# Reading a nanobody interface with YosR

The starting design is a nanobody (VHH) that sits across loops and neighbouring helices of its target, the SPBc2 prophage-derived thioredoxin-like protein YosR. Every structure and binding outcome here comes from computation rather than experiment.

Target: MKVQVLTTPGCSTCNTLEKMLEKLGIHYDLIDVTEEPEFLEKYPIFTAPGLVIDDKLEFVGIPKLVELEKKLSK

Starting design: QLQLVESGGGLVQAGGSLRLSCTASGSASYMGWFRQGPGKEREFVAVIFFDKDSTYYVDSVKGRFTISRDNAKNTLYLQMNSLKSEDTAVYYCAAAALDSDDFFDYWGKGTRVTVSS

The predicted pose of the binder on its target:
């Protein structure tokens, strides 16, 4: 399972999502869209953070914990 | 607060050119163009990162569109050449604040481009 968090420099709400994933024991990669702008083309996203799971944009913003656990338990 | 005002849209024949302008009221970390075609979701077109002096374009416009900025006038441009009917859309200027929590914080109201055959 590949988990990627789409971020920008200075994104404070991204820290909240990162802490949720860490508490769940999920390994994830940080993707800074200013360094990897192809992610702006690939996903229809305008607000941070974005949560991409197995190459699909699953959440925008901070998901509810229940919804996040459900998606990750597959 | 950053205000973005687009201009330069209009009706143009296929194969023609237009230059869009976006005047910003202040500084941004990076700026870009998005577009929304009839019945479609808003999609990325191009971005320019001011600190890296680098650009990125969606594949469908590479070689035809050029994003640029006039720092003295605080104006973003999109030069659109070899226009096709599929380029018909409302074009939006977008900008990221210097310390933003979002990918793009500020948006213009859009300028309409219609490409006829």
């Amino acid at each position: 399972m590949k988990v990627q968090v789409l971020t920008t420099p200075g994104c404070s709400t991204c820290n909240t999502l990162e802490k949720m994933l860490e508490k769940l024991g999920i390994h994830y990669d940080l993707i800074d869209v200013t360094e990897e702008p192809e992610f702006l083309e690939k996903y229809p996203i305008f607000t941070a953070p974005g949560l991409v799971i197995d190459d699909k944009l699953e959440f925008v913003g901070i998901p509810k914990l229940v919804e996040l656990e459900k998606k990750l338990s597959k | 607060q950053l205000q973005l005002v687009e201009s330069g849209g209009g009706l143009v024949q296929a194969g023609g050119s237009l230059r869009l302008s976006c005047t910003a009221s202040g500084s941004a970390s990076y700026m870009g163009w998005f577009r929304q075609g009839p019945g479609k979701e808003r999609e990325f077109v191009a971005v320019i990162f001011f600190d890296k002096d680098s650009t990125y374009y969606v594949d469908s416009v590479k070689g035809r569109f050029t994003i640029s900025r006039d720092n003295a006038k605080n104006t973003l441009y999109l030069q659109m050449n070899s226009l096709k009917s599929e380029d018909t859309a409302v074009y939006y200027c977008a900008a990221a604040a210097l310390d933003s929590d979002d990918f793009f914080d500020y948006w213009g109201k859009g300028t309409r481009v219609t490409v006829s055959s």

Numbering runs sequentially along each chain, not by an antibody scheme. Binder F103 nestles among target L6, T7, T8, V33 and I45 through A48, while binder F34, R42 and W107 surround target F46. Binder Y30, F44, F49, K52 and Y56 line the target stretch from T34 to E41, and binder D101 reaches target S12.

Each candidate makes substitutions in the reference, the best binder so far, beginning with the starting design.

## 1. Y30Q, S100T, D101K, D102E

Binder Y30 rests on target T34, S100 grazes target T8 through C11, D101 hydrogen-bonds to target S12, and D102 lies against target T47. What happens when all four change?

Result: Predicted binding is greatly reduced, and no reliable pose emerges. The charge reversal at 101 may spoil the bonds to target S12, but its effect cannot be separated from the others.

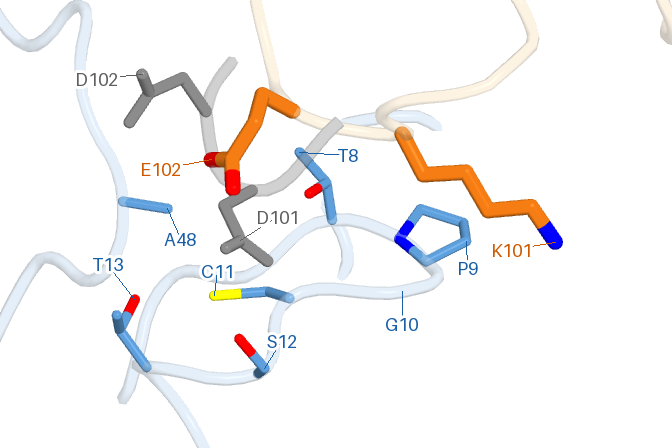
D101K and D102E are overlaid on the reference pose near target T8 through T13 and A48, with old side chains gray, new ones orange and target residues blue. Dashes in these pictures mark polar contacts in a single prediction; the text goes by what most predictions agree on, which may be fewer bonds.

## 2. F103M

Binder F103 fills the pocket around target L6, V33 and I45 and shares a backbone hydrogen bond with target F46. How does methionine compare?

Result: The modelled interaction gets stronger, and this candidate becomes the reference. M103 keeps most of the pocket contacts but loses target T7 and the backbone bond, while binder D101 loses its bond to the target S12 backbone. These losses do not explain the gain, though a flexible hydrophobic chain may settle more easily here.

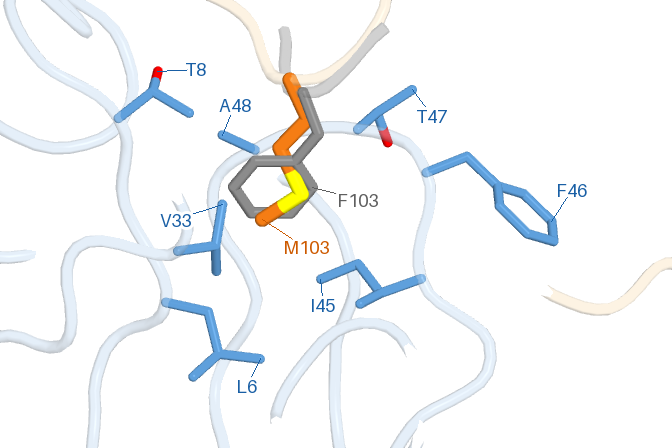
F103M is shown among target L6, T8, V33 and I45 through A48.

## 3. M103W

Binder M103 touches target L6, T8, V33 and I45 through A48. What does tryptophan do in its place?

Result: The candidate is a far poorer predicted binder, with no dependable placement on the target. The double ring is probably too bulky for the pocket.

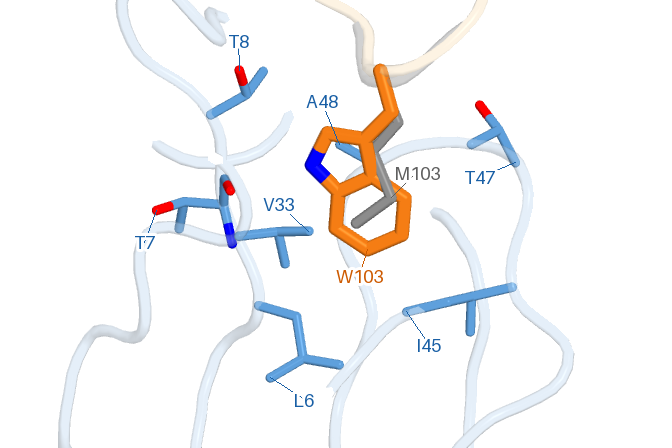
M103W appears with target L6, V33, I45 and A48.

## 4. S100R, M103I

Binder S100 brushes target P9, and M103 reaches target L6 within the pocket. How do arginine and isoleucine fare?

Result: The pair underperforms in silico. R100 finds no lasting partner, and I103 bonds to the target F46 backbone but misses target L6. Binder D101 regains its bond to the target S12 backbone, while binder D102 loses one to the target A48 backbone. Isoleucine may reach less deeply, although arginine could share the blame.

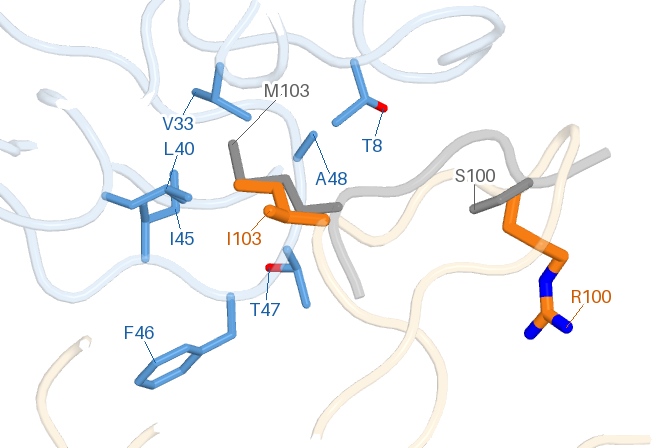
M103I and S100R are drawn with target T8, V33, L40 and I45 through A48.

## 5. S100W, M103Y

Binder S100, at the edge of target P9, and M103, in the pocket by target V33 and I45, both become aromatic. What follows?

Result: The modelled interaction gets much weaker, leaving no trustworthy pose. Burying a tyrosine hydroxyl in a largely nonpolar pocket may be costly, and tryptophan may crowd the binder loop.

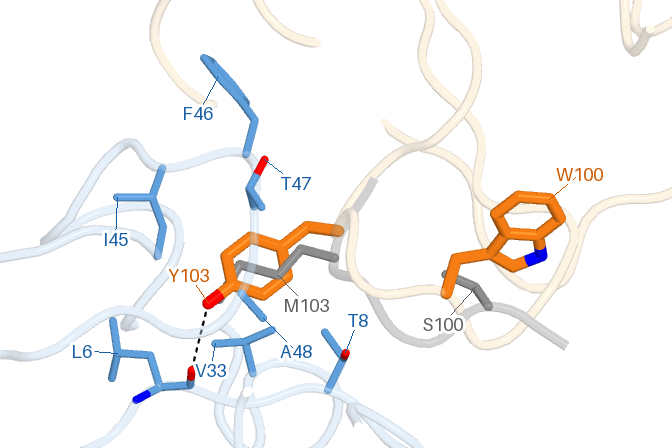
M103Y and S100W are shown with target L6, T8, V33 and I45 through A48.

## 6. A96Q, A97G, S100G, M103F

Binder A96 and A97 have no regular target partners, S100 skims target P9, and M103 occupies the pocket. What is the combined effect of replacing them?

Result: Predicted binding is improved, and all four substitutions pass into the reference. Q96 hydrogen-bonds to the target P9 backbone, G97 stays out of contact, and G100 grazes target P9 and G10. F103 recovers target T7 and the backbone bond with target F46.

Elsewhere, binder Y30 bonds to target T8 and binder D101 to the target S12 backbone, while binder K52 loses its bond to the target T34 backbone. Glutamine's reach and the glycines' flexibility may help seat the loop, but no single substitution can be credited.

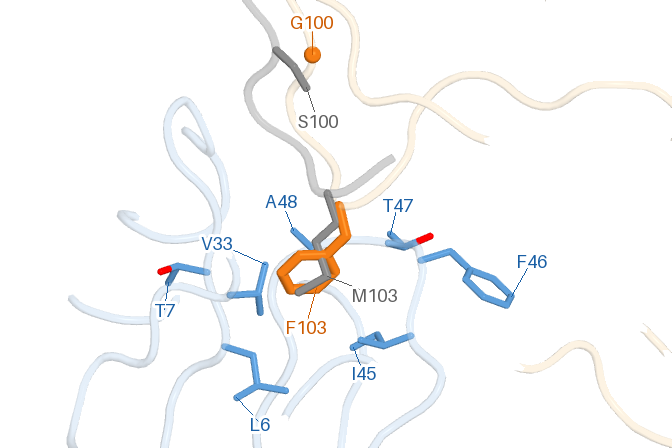
M103F and S100G appear with target L6, T7, V33 and I45 through A48.

## 7. Y30A, Q96D

Binder Y30 bonds to target T8 and leans on target T34, while Q96 bonds to the target P9 backbone. How do alanine and aspartate compare?

Result: This candidate underperforms heavily in silico and cannot be placed reliably. Alanine lacks the ring and hydroxyl, and aspartate cannot donate a hydrogen bond to a backbone carbonyl, so both plausibly contribute.

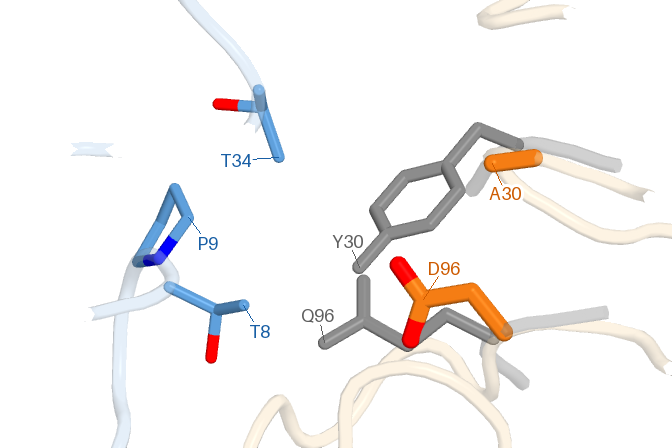
Y30A and Q96D are drawn beside target T8, P9 and T34.

## 8. D51E, K52R, Q96A, D102G

Binder D51 has no stable contact, while K52 touches target T34 and forms a salt bridge with target E35. Binder Q96 and D102 bond to the backbones of target P9 and A48, respectively, with D102 also against target T47. What does this set do?

Result: Predicted binding falls sharply. R52 keeps the salt bridge and bonds to the target T34 backbone, but E51 and A96 make no lasting contact, and G102 only skims target T8 and A48. The bonds lost at 96 and 102 are the likeliest cause.

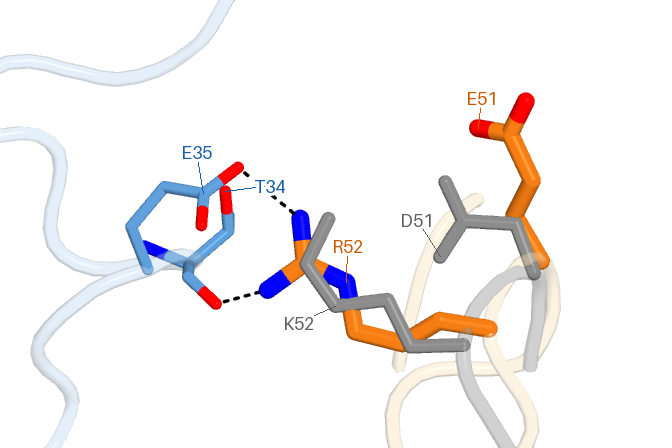
K52R and D51E are shown with target T34 and E35.

## 9. S29D, Q96A, L98P, D101N

Binder S29 and L98 lack consistent contacts, Q96 bonds to target P9, and D101 touches target C11 and bonds to the side chain and backbone of target S12. Where does this candidate land?

Result: It is a poorer predicted binder. D29, A96 and P98 do not steadily engage the target, and N101 keeps only the bond to the target S12 backbone. Sparser hydrogen bonding probably matters, though proline could also alter the loop.

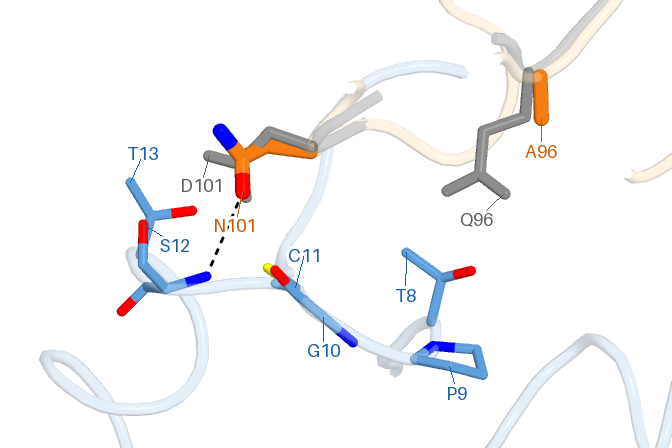
D101N and Q96A appear alongside target T8 through T13.

## 10. K52D, G100E

Binder K52 pairs with target E35 and touches target T34, while G100 lightly meets target P9 and G10. What happens when both become acidic?

Result: The modelled interaction weakens greatly, and no convincing pose remains. D52 would be expected to repel target E35, and glutamate may fit poorly where glycine sits.

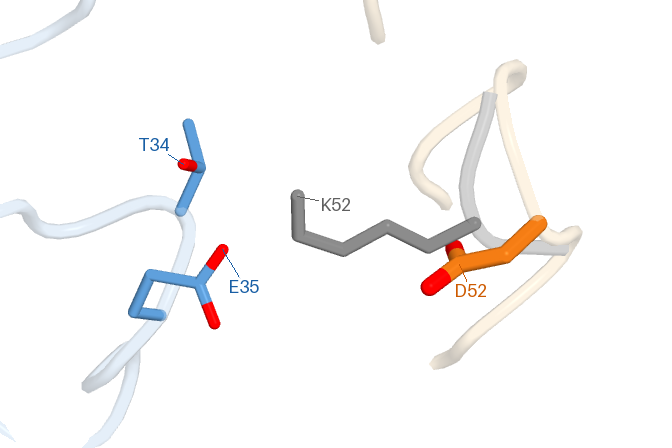
K52D is overlaid on the reference pose beside target T34 and E35.

## 11. K52R, Q96A

Binder K52 bridges to target E35, and Q96 bonds to the target P9 backbone. How do these two substitutions from candidate 8 behave by themselves?

Result: Predicted binding is reduced. R52 holds the salt bridge and adds a bond to the target T34 backbone, but A96 loses target P9 and binder Y30 no longer bonds to target T8. Losing glutamine is the likelier cost. The larger drop in candidate 8 suggests a further penalty from D102G or D51E.

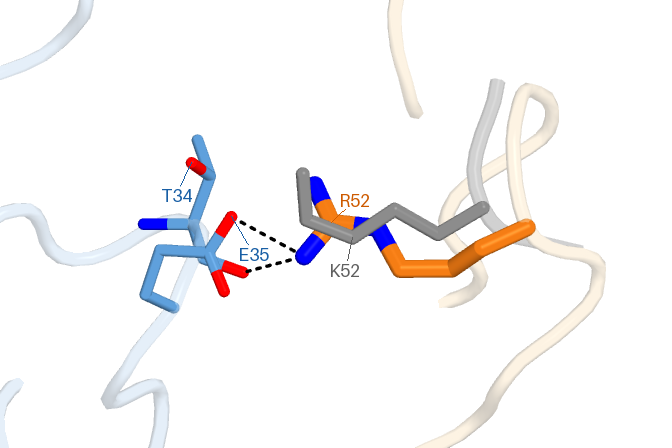
K52R is drawn with target T34 and E35.

## 12. Y30L, K52R, Q96F, D101T

Binder Y30 meets target T8 and T34, K52 pairs with target E35, Q96 bonds to target P9, and D101 engages target C11 and S12. What comes of changing them together?

Result: The candidate is a much poorer predicted binder, and its position is uncertain. Leucine and phenylalanine side chains cannot hydrogen-bond, and threonine lacks aspartate's charge, so several polar links probably fail at once.

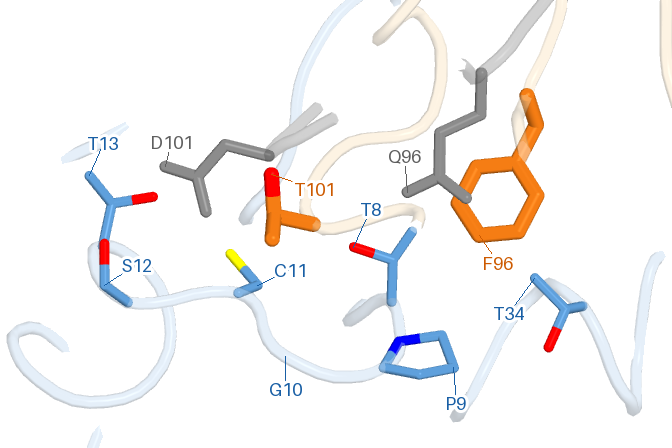
D101T and Q96F are shown with target T8 through T13 and T34.

## 13. K52N, Y56K

Binder K52 contacts target T34 and E35, while Y56 lies on target P37 and E38 and hydrogen-bonds to target E41. How do asparagine and lysine fare along this acidic stretch?

Result: They underperform by a wide margin in silico, yielding no credible pose. A positive charge at 56 apparently cannot make up for removing both the tyrosine and the salt bridge at 52.

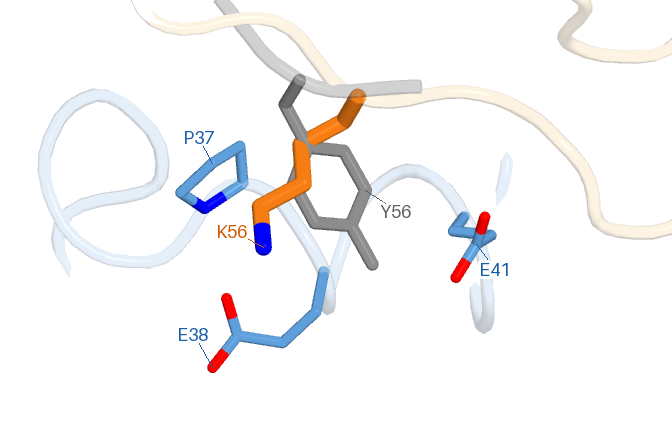
Y56K appears beside target P37, E38 and E41.

## 14. Y30S

Binder Y30 bonds to target T8 and rests against target T34. What happens with serine, which also carries a hydroxyl?

Result: Predicted binding drops steeply, with no reliable arrangement of the complex. This lone substitution shows that the tyrosine matters, probably because its ring both covers target T34 and holds the hydroxyl within reach of target T8.

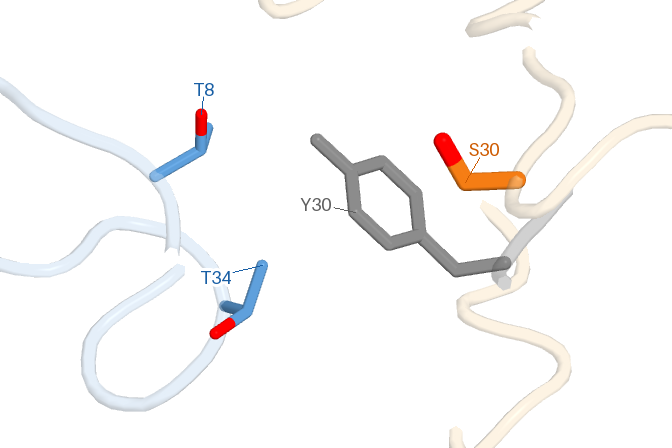
Y30S is drawn with target T8 and T34.

## 15. D51E, Q96R

Binder D51 has no regular target partner, and Q96 bonds to the target P9 backbone. What do longer side chains do at these positions?

Result: The candidate outperforms the reference in silico and replaces it. R96 keeps the bond to target P9 and also presses against target T8, while binder K52 regains its bond to the target T34 backbone. E51 makes no lasting contact, so arginine's reach is the more direct explanation, although an indirect effect of E51 remains possible.

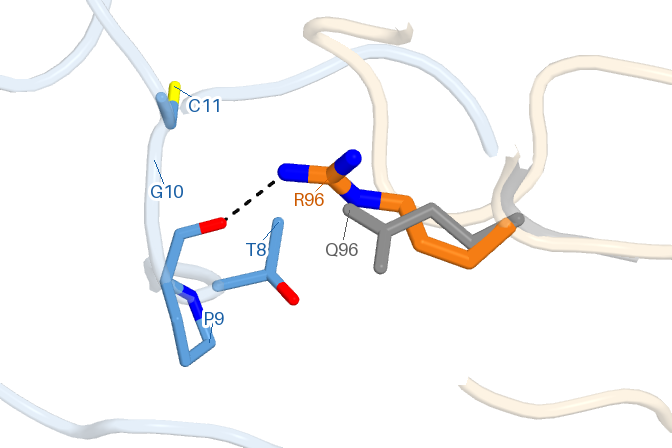
Q96R is shown beside target T8 through C11.

## 16. Y56D, F103L

Binder Y56 contacts target P37, E38 and E41, and F103 fills the pocket while bonding to the target F46 backbone. How do aspartate and leucine compare?

Result: The modelled interaction gets far weaker, and the pose is unresolved. Aspartate would face target glutamates, and leucine may leave part of the pocket empty. Either could account for the decline.

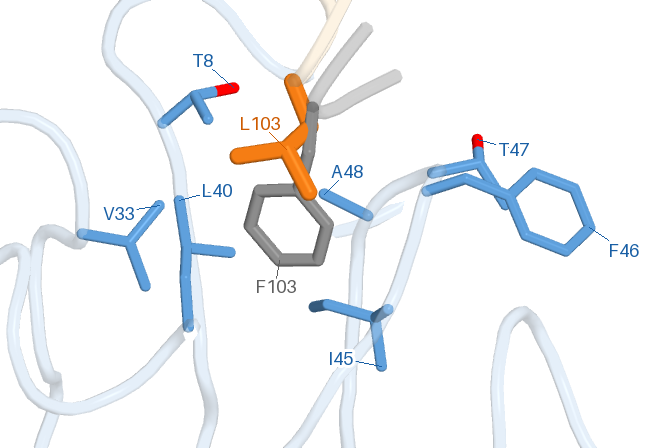
F103L appears among target T8, V33, L40 and I45 through A48.

## 17. V47I

Binder V47 makes only glancing contact with target L40. What does one extra carbon do?

Result: Predicted binding is reduced. I47 merely grazes target P37 and L40, yet binder F103 and F104 lose their backbone bonds with target F46, and binder R96 stops packing against target T8. The added bulk may nudge the binding loop out of alignment.

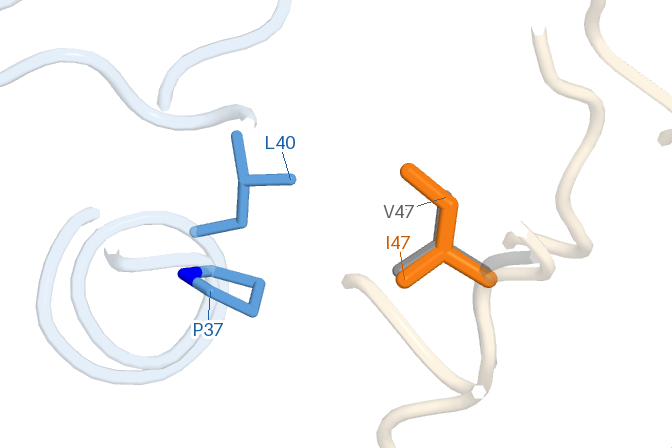
V47I is drawn near target P37 and L40.

## 18. F49I, D101S, F103I, F104D

Binder F49 covers target T34 and P37, and D101 touches target C11 and bonds to target S12 and T13. Binder F103 in the pocket and F104 on target L40 both bond to the target F46 backbone. What follows from replacing all four?

Result: The candidate is a far poorer predicted binder and has no dependable pose. Removing three aromatic rings and putting a charge beside target L40 probably undermines the hydrophobic packing, while serine may keep less of the polar network.

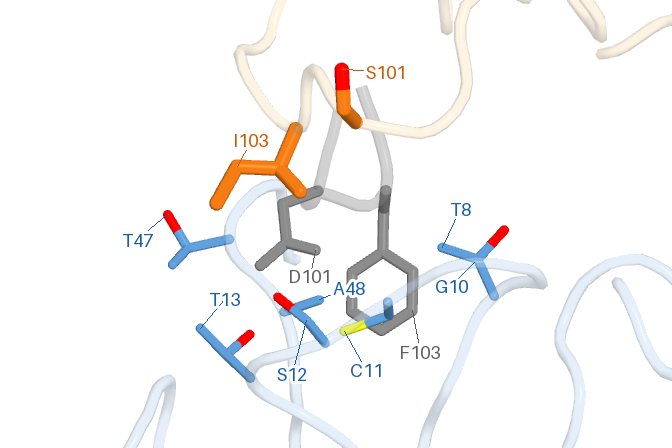
F103I and D101S are overlaid on the reference pose near target T8, C11, S12, T13, T47 and A48.

## What YosR wants from a binder

Candidate 15 is the best overall and a far better predicted binder than the start, although its modelled interface carries only moderate confidence. It differs from the start by D51E, A96R, A97G and S100G.

Final design: QLQLVESGGGLVQAGGSLRLSCTASGSASYMGWFRQGPGKEREFVAVIFFEKDSTYYVDSVKGRFTISRDNAKNTLYLQMNSLKSEDTAVYYCAARGLDGDDFFDYWGKGTRVTVSS

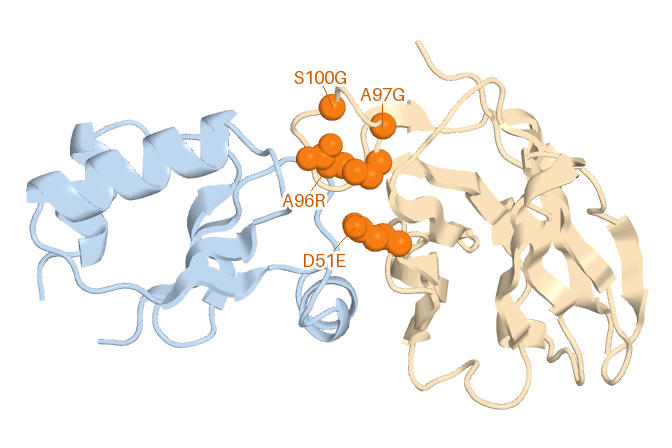
The final complex shows the target in pale blue and the binder in pale orange, with side chains that differ from the start as orange spheres.

The predictions favor a hydrophobic side chain at binder 103 that reaches target L6 without overfilling the pocket. Methionine does better in the starting background, while phenylalanine serves in the final loop. Tryptophan fares badly, and tyrosine, isoleucine and leucine appear only in poorer combinations. Around this pocket, the best design bonds binder F103 and F104 to the target F46 backbone and surrounds that residue with binder F34, R42 and W107, three positions that no candidate varies.

Along target T8 through T13, the predictions favor binder Y30, a long hydrogen-bond donor such as arginine or glutamine at 96, and aspartate at 101. Glycines at binder 97 and 100 accompany this arrangement, and binder D102 holds the target A48 backbone. Along target T34 through E41, they favor aromatic rings at binder 49 and 56 and a positive charge at 52. Apart from Y30, these preferences are inferred from combined substitutions.

The predictions argue against shrinking binder Y30, removing the hydrogen-bonding groups at 96, 101 or 102, placing acids at 52 or 56 opposite the target's glutamates, and enlarging binder V47 even to isoleucine.